An exposed β-strand edge flanked by loops poses a mixed chemical problem: a binder has to satisfy backbone hydrogen-bonding groups while covering nonpolar side chains interspersed with charged ones. The site examined here, on a phage tail protein from Acidobacteriota, was of this kind, and the starting design was an 85-residue minibinder. All structures and binding outcomes described here came from modelling, and none was measured.

Target sequence: MANPQIVYNPGAGNITLSFERQPRRVPAYQKVATRHDNIATSGVREAVVERVDQFLAFEMEHVGTGLDVTAWANFMDYALQGGQFSYYPDASQSSFTNYWLEDTDWMAEYKGVGRYTFKLKFRQVVA

Starting binder sequence: HSLRDLMRRGIVARIGDDRLVFHEVGPNLLRIKDSDGEVVIARILSARLDERRRRATVIVRMPSGLPLKFRSTEPIEPAPPEDLQ

Modelled complex:
Amino acid sequence: MANPQIVYNPGAGNITLSFERQPRRVPAYQKVATRHDNIATSGVREAVVERVDQFLAFEMEHVGTGLDVTAWANFMDYALQGGQFSYYPDASQSSFTNYWLEDTDWMAEYKGVGRYTFKLKFRQVVA
Amino acid sequence: HSLRDLMRRGIVARIGDDRLVFHEVGPNLLRIKDSDGEVVIARILSARLDERRRRATVIVRMPSGLPLKFRSTEPIEPAPPEDLQ
């Protein structure tokens, strides 16, 4: 099993961003329903589900060189502007899910010896 | 003294086994030197000292645009003059 990877295309071709490690918290799969509820005059609850949104959230640790995580910064610049990307939970497998970034900002924390941690939340692109 | 005042004179911040030197060299301009001698200049977004533990939390904007948080794991120390070249 290989670490995850992200593939995205900022315009000049695909860029692969490989994870240095498995995410520290097991990726949390979350579903959020948008639902319209009414209570009829009979008292019966009536609900119509408009959609179910799916999210992937995790915390990861990246090992880089120096004081900057340029590859992640480049990806985040693309994703914060609304770019879609493919997430491969196992880079050795062809299975992937398309996401947008749910976060509207980003902050990494320096952990020493060129190590950084950060939290990300992805919103699934549903066709 | 505020953490900004201390950083204007230069501090050593230990983060795990790493040793960083923080020196504010201009308005909101922080020179960060790591144990390998690599230097980055970043903009200070916030700086806070936990008075009880004498530990610093500093958030900067790196040249790449990345907001980066540093949190010392030991009490901070004055930087020796040789670290401030």

In the starting model, binder strand 6 paired with the target through backbone hydrogen bonds from P67 and K69 to target A108 and Y110. Binder I15, D18, L20 and F70 surrounded target Y110, while I32, V40 and M62 met target L67 in a neighboring loop. Each mutant was built from and compared with the reference, the most favorable design up to that point. Residues belong to the binder unless assigned to the target.

The first mutant combined D34→I in strand 3 with M62→V in strand 5. D34 had grazed target L67, and M62 had rested against it. Predicted binding was essentially unchanged, and the starting design remained the reference. Both new side chains contacted target L67, but L68 lost target Y110, so gains and losses may have balanced.

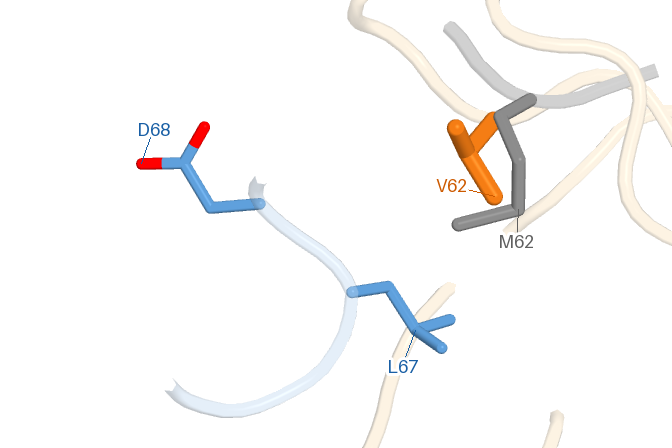
M62→V beside target L67 and D68, with the old side chain in gray, the new one in orange and target residues in blue. Throughout, dashed lines are the polar contacts of just the one model drawn; the text goes by what most predictions agree on, which may be fewer bonds.

L20→E in strand 2 accompanied K69→E and F70→L in strand 6. L20 and F70 had lain against target Y110, and the K69 side chain against target M107 and E109. This mutant was predicted to bind worse and was dropped. It could not be placed reliably on the target. Adding charge and removing an aromatic ring around target Y110 may have disrupted that nonpolar cluster, although no single substitution could be blamed.

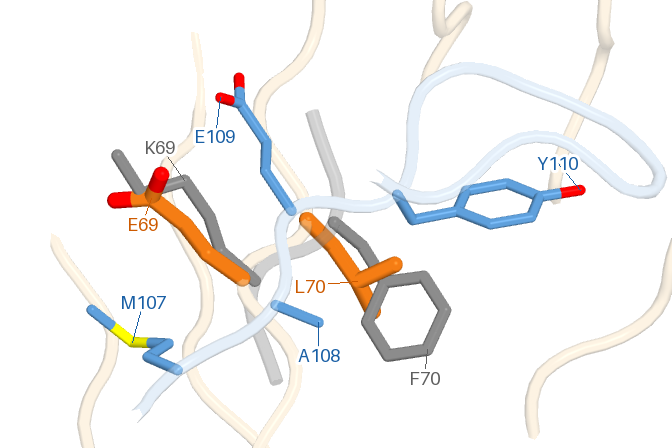
K69→E and F70→L with target M107, A108, E109 and Y110.

L68→K and F70→H both altered strand 6, where L68 had touched target A108, E109, Y110 and Y116, and F70 had touched target Y110. Predicted affinity fell sharply, and the pair was discarded. Again no dependable binding mode emerged. The cost of burying a lysine charge at a largely nonpolar position was a plausible cause, though it was not separated from the effect of histidine.

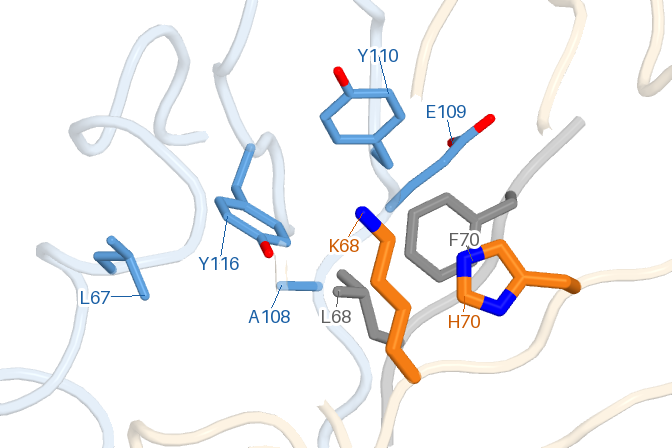
L68→K and F70→H with target L67, A108, E109, Y110 and Y116.

D36→R and E82→A replaced two acidic loop residues, neither in lasting contact with the target. Predicted binding was stronger, and this mutant became the reference. R36 hydrogen-bonded to the backbone of target T65 and lay against target V113, whereas A82 made no contact. The reach and hydrogen-bond donors of arginine offered the likelier explanation, although removing negative charge could also have helped beside this acidic site.

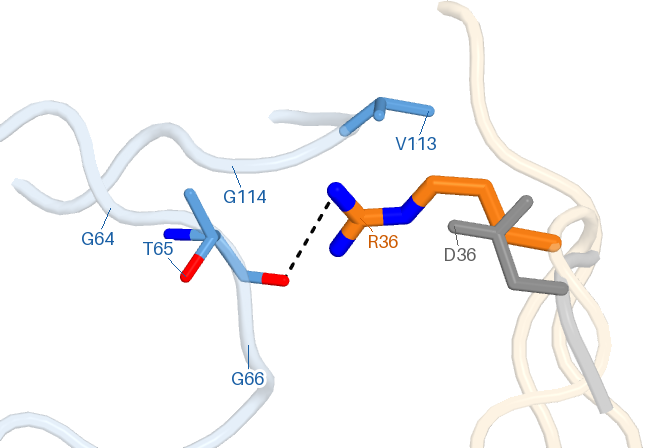
D36→R with target G64, T65, G66, V113 and G114.

E38→R in strand 4 was paired with T57→V in strand 5. In the new reference, E38 touched target G66 and hydrogen-bonded to the backbone of target L67, while T57 lay outside the interface. The predicted effect was neutral, and neither was kept. R38 bonded to the backbone of target T65 instead, apparently an even exchange, and V57 remained out of contact.

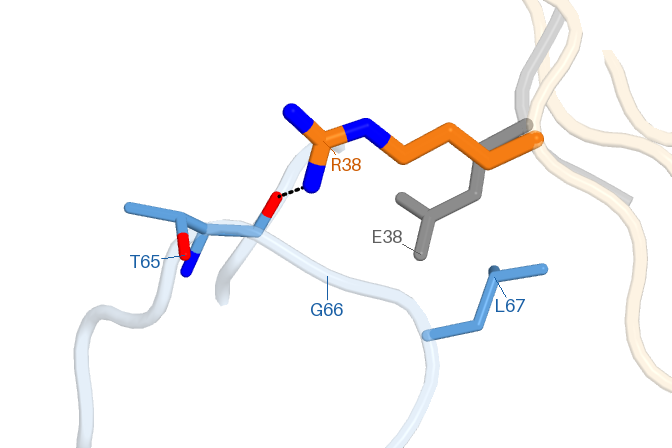
E38→R with target T65, G66 and L67.

E38→R, again replacing the residue beside target G66 and L67, was then combined with H23→R and E24→M at non-contacting positions in strand 2. Predicted affinity held level, leaving the reference in place. R38 once more reached the backbone of target T65, and the other new residues engaged nothing. Additional positive charge thus seemed insufficient by itself.

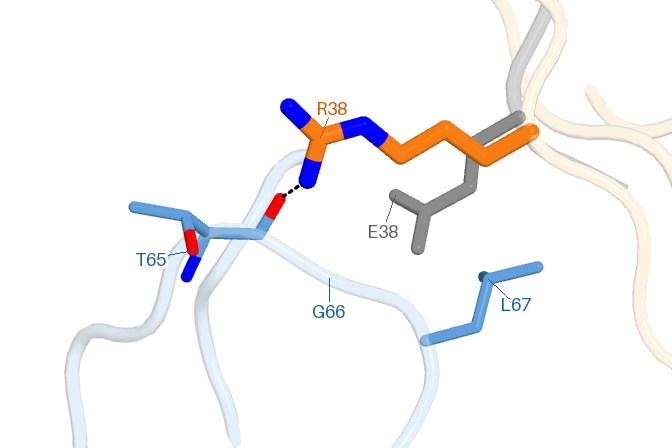
E38→R in this triple mutant, beside target T65, G66 and L67.

S2→I and R4→I changed N-terminal residues outside the interface, while K69→E changed the strand-pairing residue that touched target M107 and E109. The mutant was predicted to bind about as well as the reference and was not retained. E69 preserved the backbone bonds and the contact with target M107, despite placing its charge near target E109. The main chain therefore appeared to matter more than charge here, making K69→E an unlikely sole cause of the earlier loss.

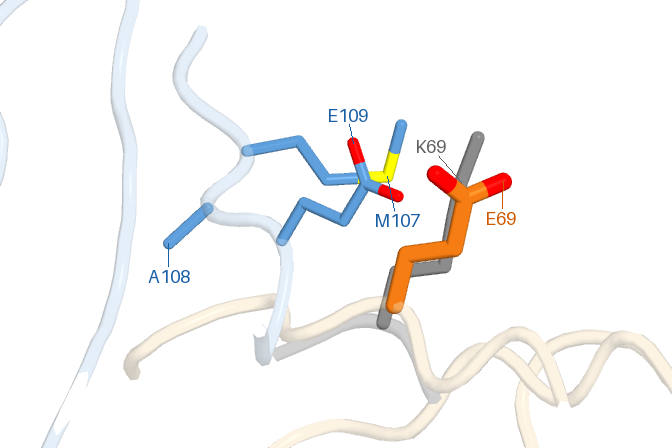
K69→E with target M107, A108 and E109.

V40→F, M62→L and S64→N were introduced together. V40 had touched target L67, M62 target L67 and D68, and the loop residue S64 had hydrogen-bonded to target D68. Predicted binding showed little change, so the reference stood. F40 and L62 left the interface and N64 only brushed target V69, but L66 gained target A108 and Y116. A shifted pose may have compensated for the lost contacts.

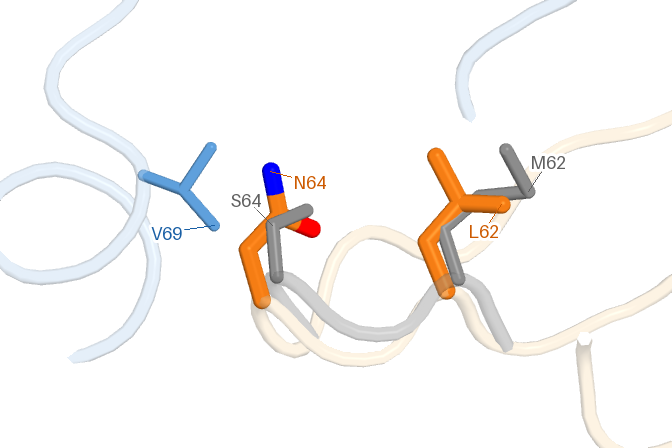
S64→N and M62→L near target V69, with the old binder superimposed on the new pose.

D17→E lengthened a loop residue that had touched target V113 and bonded to its backbone, and E38→Y replaced the glutamate at target G66 and L67. Predicted affinity stayed about the same, and neither substitution was adopted. Y38 covered target T65 through L67 and bonded to the backbone of target T65, while R36 added backbone bonds to the same loop. E17 lost its contacts and D18 took over the bond to target V113, suggesting redistribution without net gain.

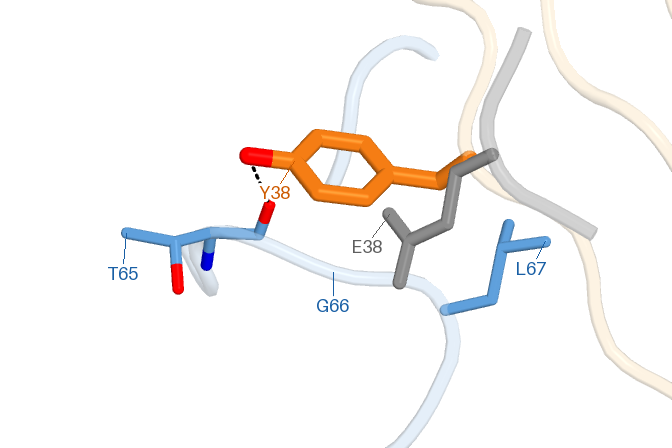
E38→Y with target T65, G66 and L67.

E38→R, at the position adjoining target G66 and L67, was next joined by L66→A in strand 6, where leucine had contacted target V69 and W106. The predicted effect was positive, and the double mutant became the reference. R38 only skimmed the target loop, and A66 retained just target W106. Because E38→R had twice appeared in neutral mutants, L66→A was the likelier contributor. A smaller side chain may have eased crowding, but the contacts themselves did not explain the gain.

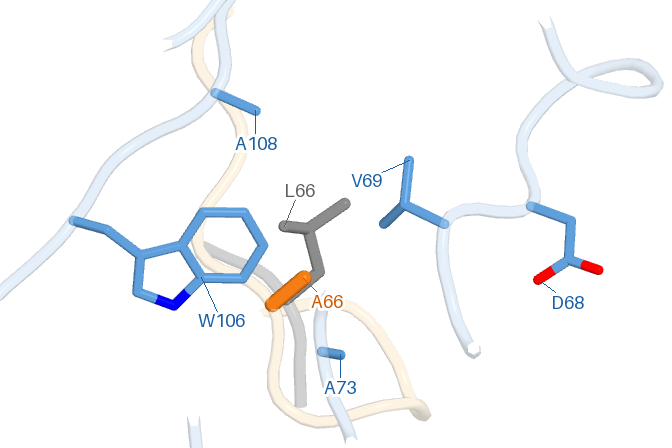
L66→A with target D68, V69, A73, W106 and A108.

R38→L, T57→V and L68→I followed. R38 had lightly touched target T65 through L67, T57 had no partner, and L68 had contacted target A108 and Y116. This mutant was predicted to bind better, and all three substitutions were carried forward. L38 settled against target G66 and L67, I68 kept target Y116, V57 stayed out of contact, and R36 bonded to the backbone of target T65 and G66. A closer fit to the target loop or the strand preference of β-branched residues could have contributed, but neither was isolated.

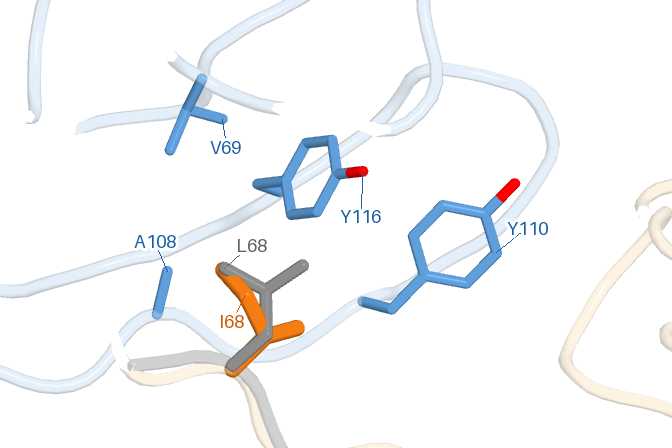
L68→I with target V69, A108, Y110 and Y116.

L38→V shortened the residue on target G66 and L67, and I68→P replaced the one on target Y116. Predicted binding was much weaker, and the mutant was set aside. V38 and P68 made only marginal contact with target L67 and A108, respectively, and bonds from R36 to target G66 and from the S64 backbone to target D68 disappeared. Proline, which lacks an amide hydrogen and restricts the backbone, probably distorted the pairing strand, although valine may have shared the cost.

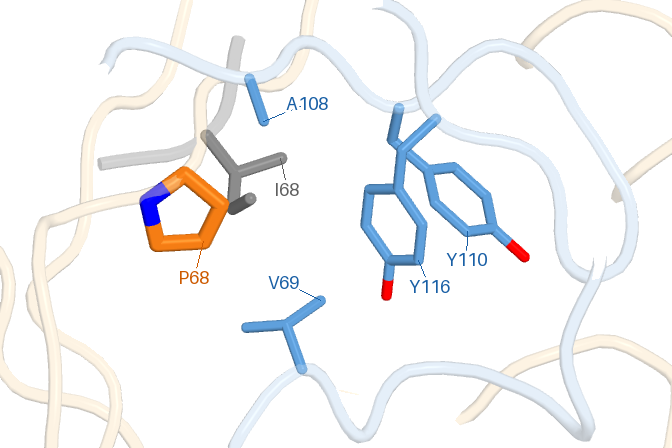
I68→P with target V69, A108, Y110 and Y116.

R36→T, L38→H and P67→Y were combined next. R36 had bridged target T65, G66 and V113, L38 had touched target G66 and L67, and P67 had rested on target W106 and M107. Predicted affinity fell, and the reference was kept. T36 made no bonds to the target loop, H38 lost target L67, and Y67 lost target W106 while maintaining strand pairing. S64 also released target D68. Weaker anchoring of the loop was a reasonable, though unproven, explanation.

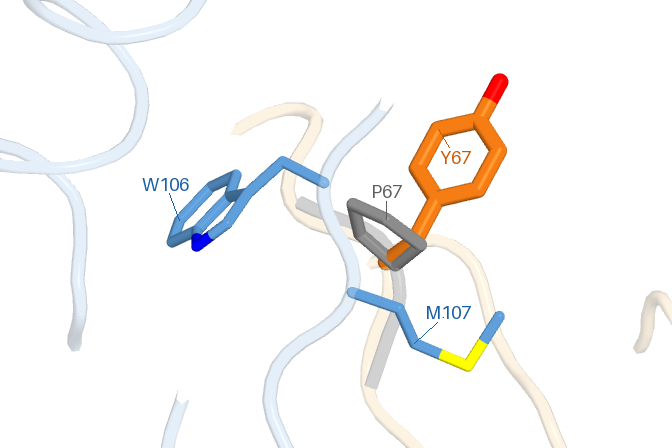
P67→Y with target W106 and M107.

L38→E restored the original glutamate beside target G66 and L67, while R48→S altered a non-contacting residue in strand 4. The predicted effect was negligible, and the reference did not change. E38 still touched target L67, although R36 lost its bond to target G66. Neither that bond nor leucine appeared essential, which cautioned against crediting the earlier gain to L38 alone.

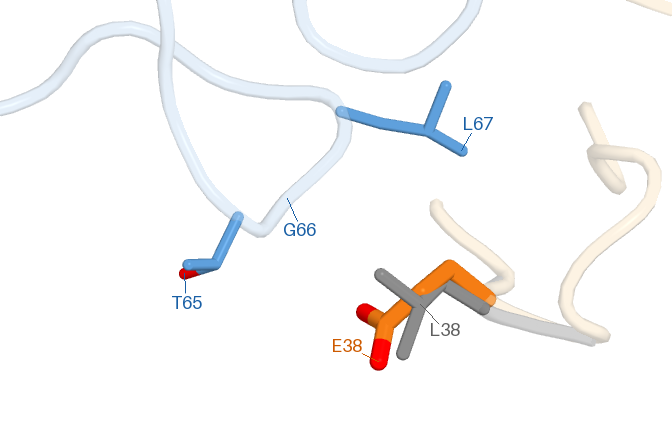
L38→E with target T65, G66 and L67.

S64→N, A66→L and K69→I formed the next mutant. S64 had bonded to target D68 and touched target T70, A66 had touched target W106, and K69 target M107 and E109. It was predicted to bind far worse and was not kept. N64 bonded to target T70 instead of D68, L66 regained target V69, and I69 preserved the strand pairing, but R36 lost both loop bonds. Since N64 and L66 had been tolerated together before, the penalty probably depended on I69 or on the changed background.

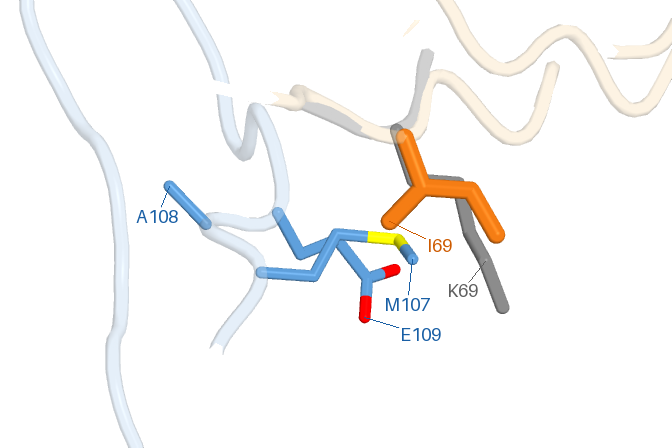
K69→I with target M107, A108 and E109.

I32→F enlarged a strand 3 residue at the fringe of target L67, and F70→H replaced the ring on target Y110. Predicted binding was comparable to that of the reference, which was retained. F32 remained peripheral, H70 kept target Y110, and I68 gained target A108. A more polar ring evidently could serve at position 70, pointing to L68→K as the main liability in the earlier mutant containing H70.

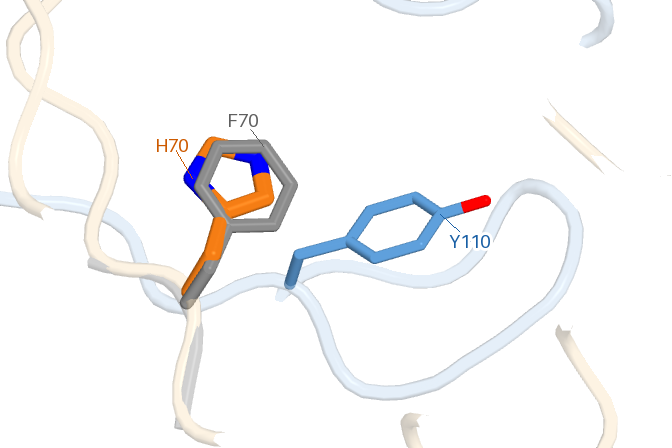
F70→H with target Y110.

S64→R, K69→W and F70→V replaced residues that had engaged target D68 and T70, target M107 and E109, and target Y110, respectively. The predicted effect was strongly negative, and none was carried forward. W69 maintained the pairing, but R64 no longer bonded to target D68, V70 scarcely reached target Y110, and R36 lost its loop bonds. Loosening both the loop contacts and the cluster around target Y110 probably accounted for the decline, with individual shares unresolved.

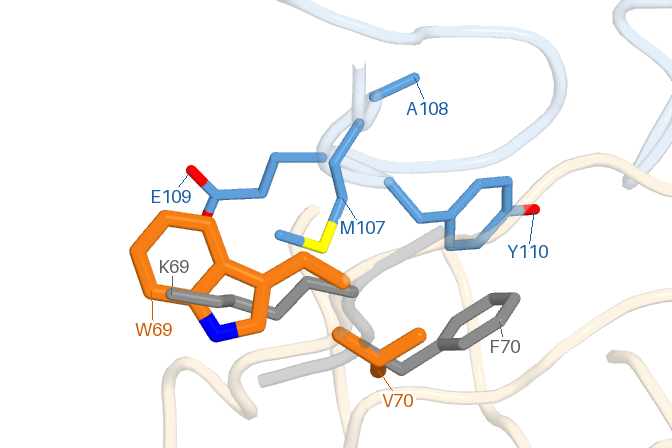
K69→W and F70→V with target M107, A108, E109 and Y110.

L38→Y and V39→A changed adjacent strand 4 residues, the former lying on target G66 and L67 and the latter just reaching target L67. Predicted affinity was practically unaltered, and the reference stayed. Y38 covered target T65 through L67 and bonded to the backbone of target T65, while A39 remained marginal. As before, the extra contacts made by tyrosine brought no evident advantage.

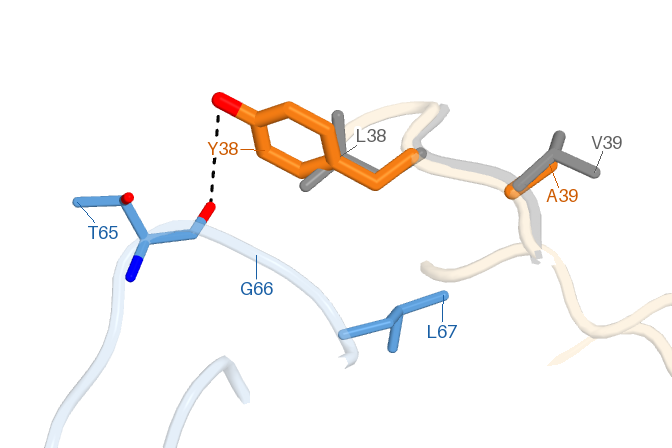
L38→Y and V39→A with target T65, G66 and L67.

The best design overall was therefore the reference carrying D36→R, E38→L, T57→V, L66→A, L68→I and E82→A relative to the start. It was predicted to bind far better than the starting design, and its interface was modelled with confidence.

Final binder sequence: HSLRDLMRRGIVARIGDDRLVFHEVGPNLLRIKDSRGLVVIARILSARLDERRRRAVVIVRMPSGAPIKFRSTEPIEPAPPADLQ

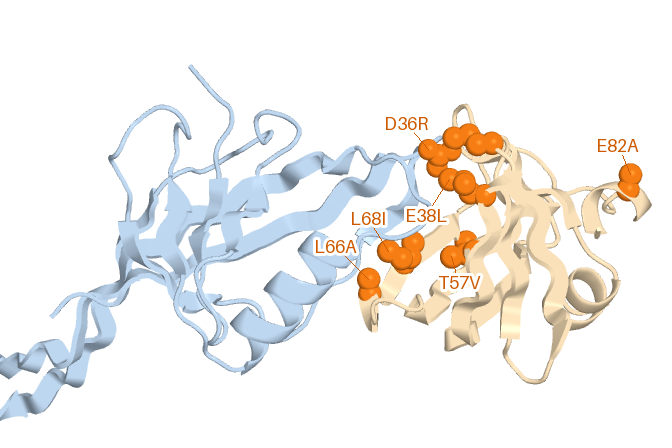
The final complex, with the target in pale blue, the binder in pale orange and side chains that differ from the start as orange spheres.

Overall, the predictions favored a binder that paired a strand with target A108 and Y110 and also held the loop from target T65 to D68. Within that strand, they favored a small residue at 66 beside target W106, the original proline at 67, an aliphatic residue at 68 against target Y116, and a ring, phenylalanine or histidine, at 70. I15, D18 and L20 completed the enclosure of target Y110, while salt bridges joined D17 to target R115 and R71 to target E109, although most of these residues were never varied. At the loop, the favored residues were a long hydrogen-bond donor, arginine, at 36 and a small polar one, serine, at 64, with nonpolar side chains around target L67. Position 38 accepted varied chemistry, and position 69 tolerated charge reversal.

The predictions argued most clearly against lysine or proline at 68. Glutamate at 20, threonine at 36, tyrosine at 67, isoleucine or tryptophan at 69 and aliphatic residues at 70 also occurred only in mutants with weaker predicted binding, but always alongside other substitutions, so each remained a caution rather than a rule.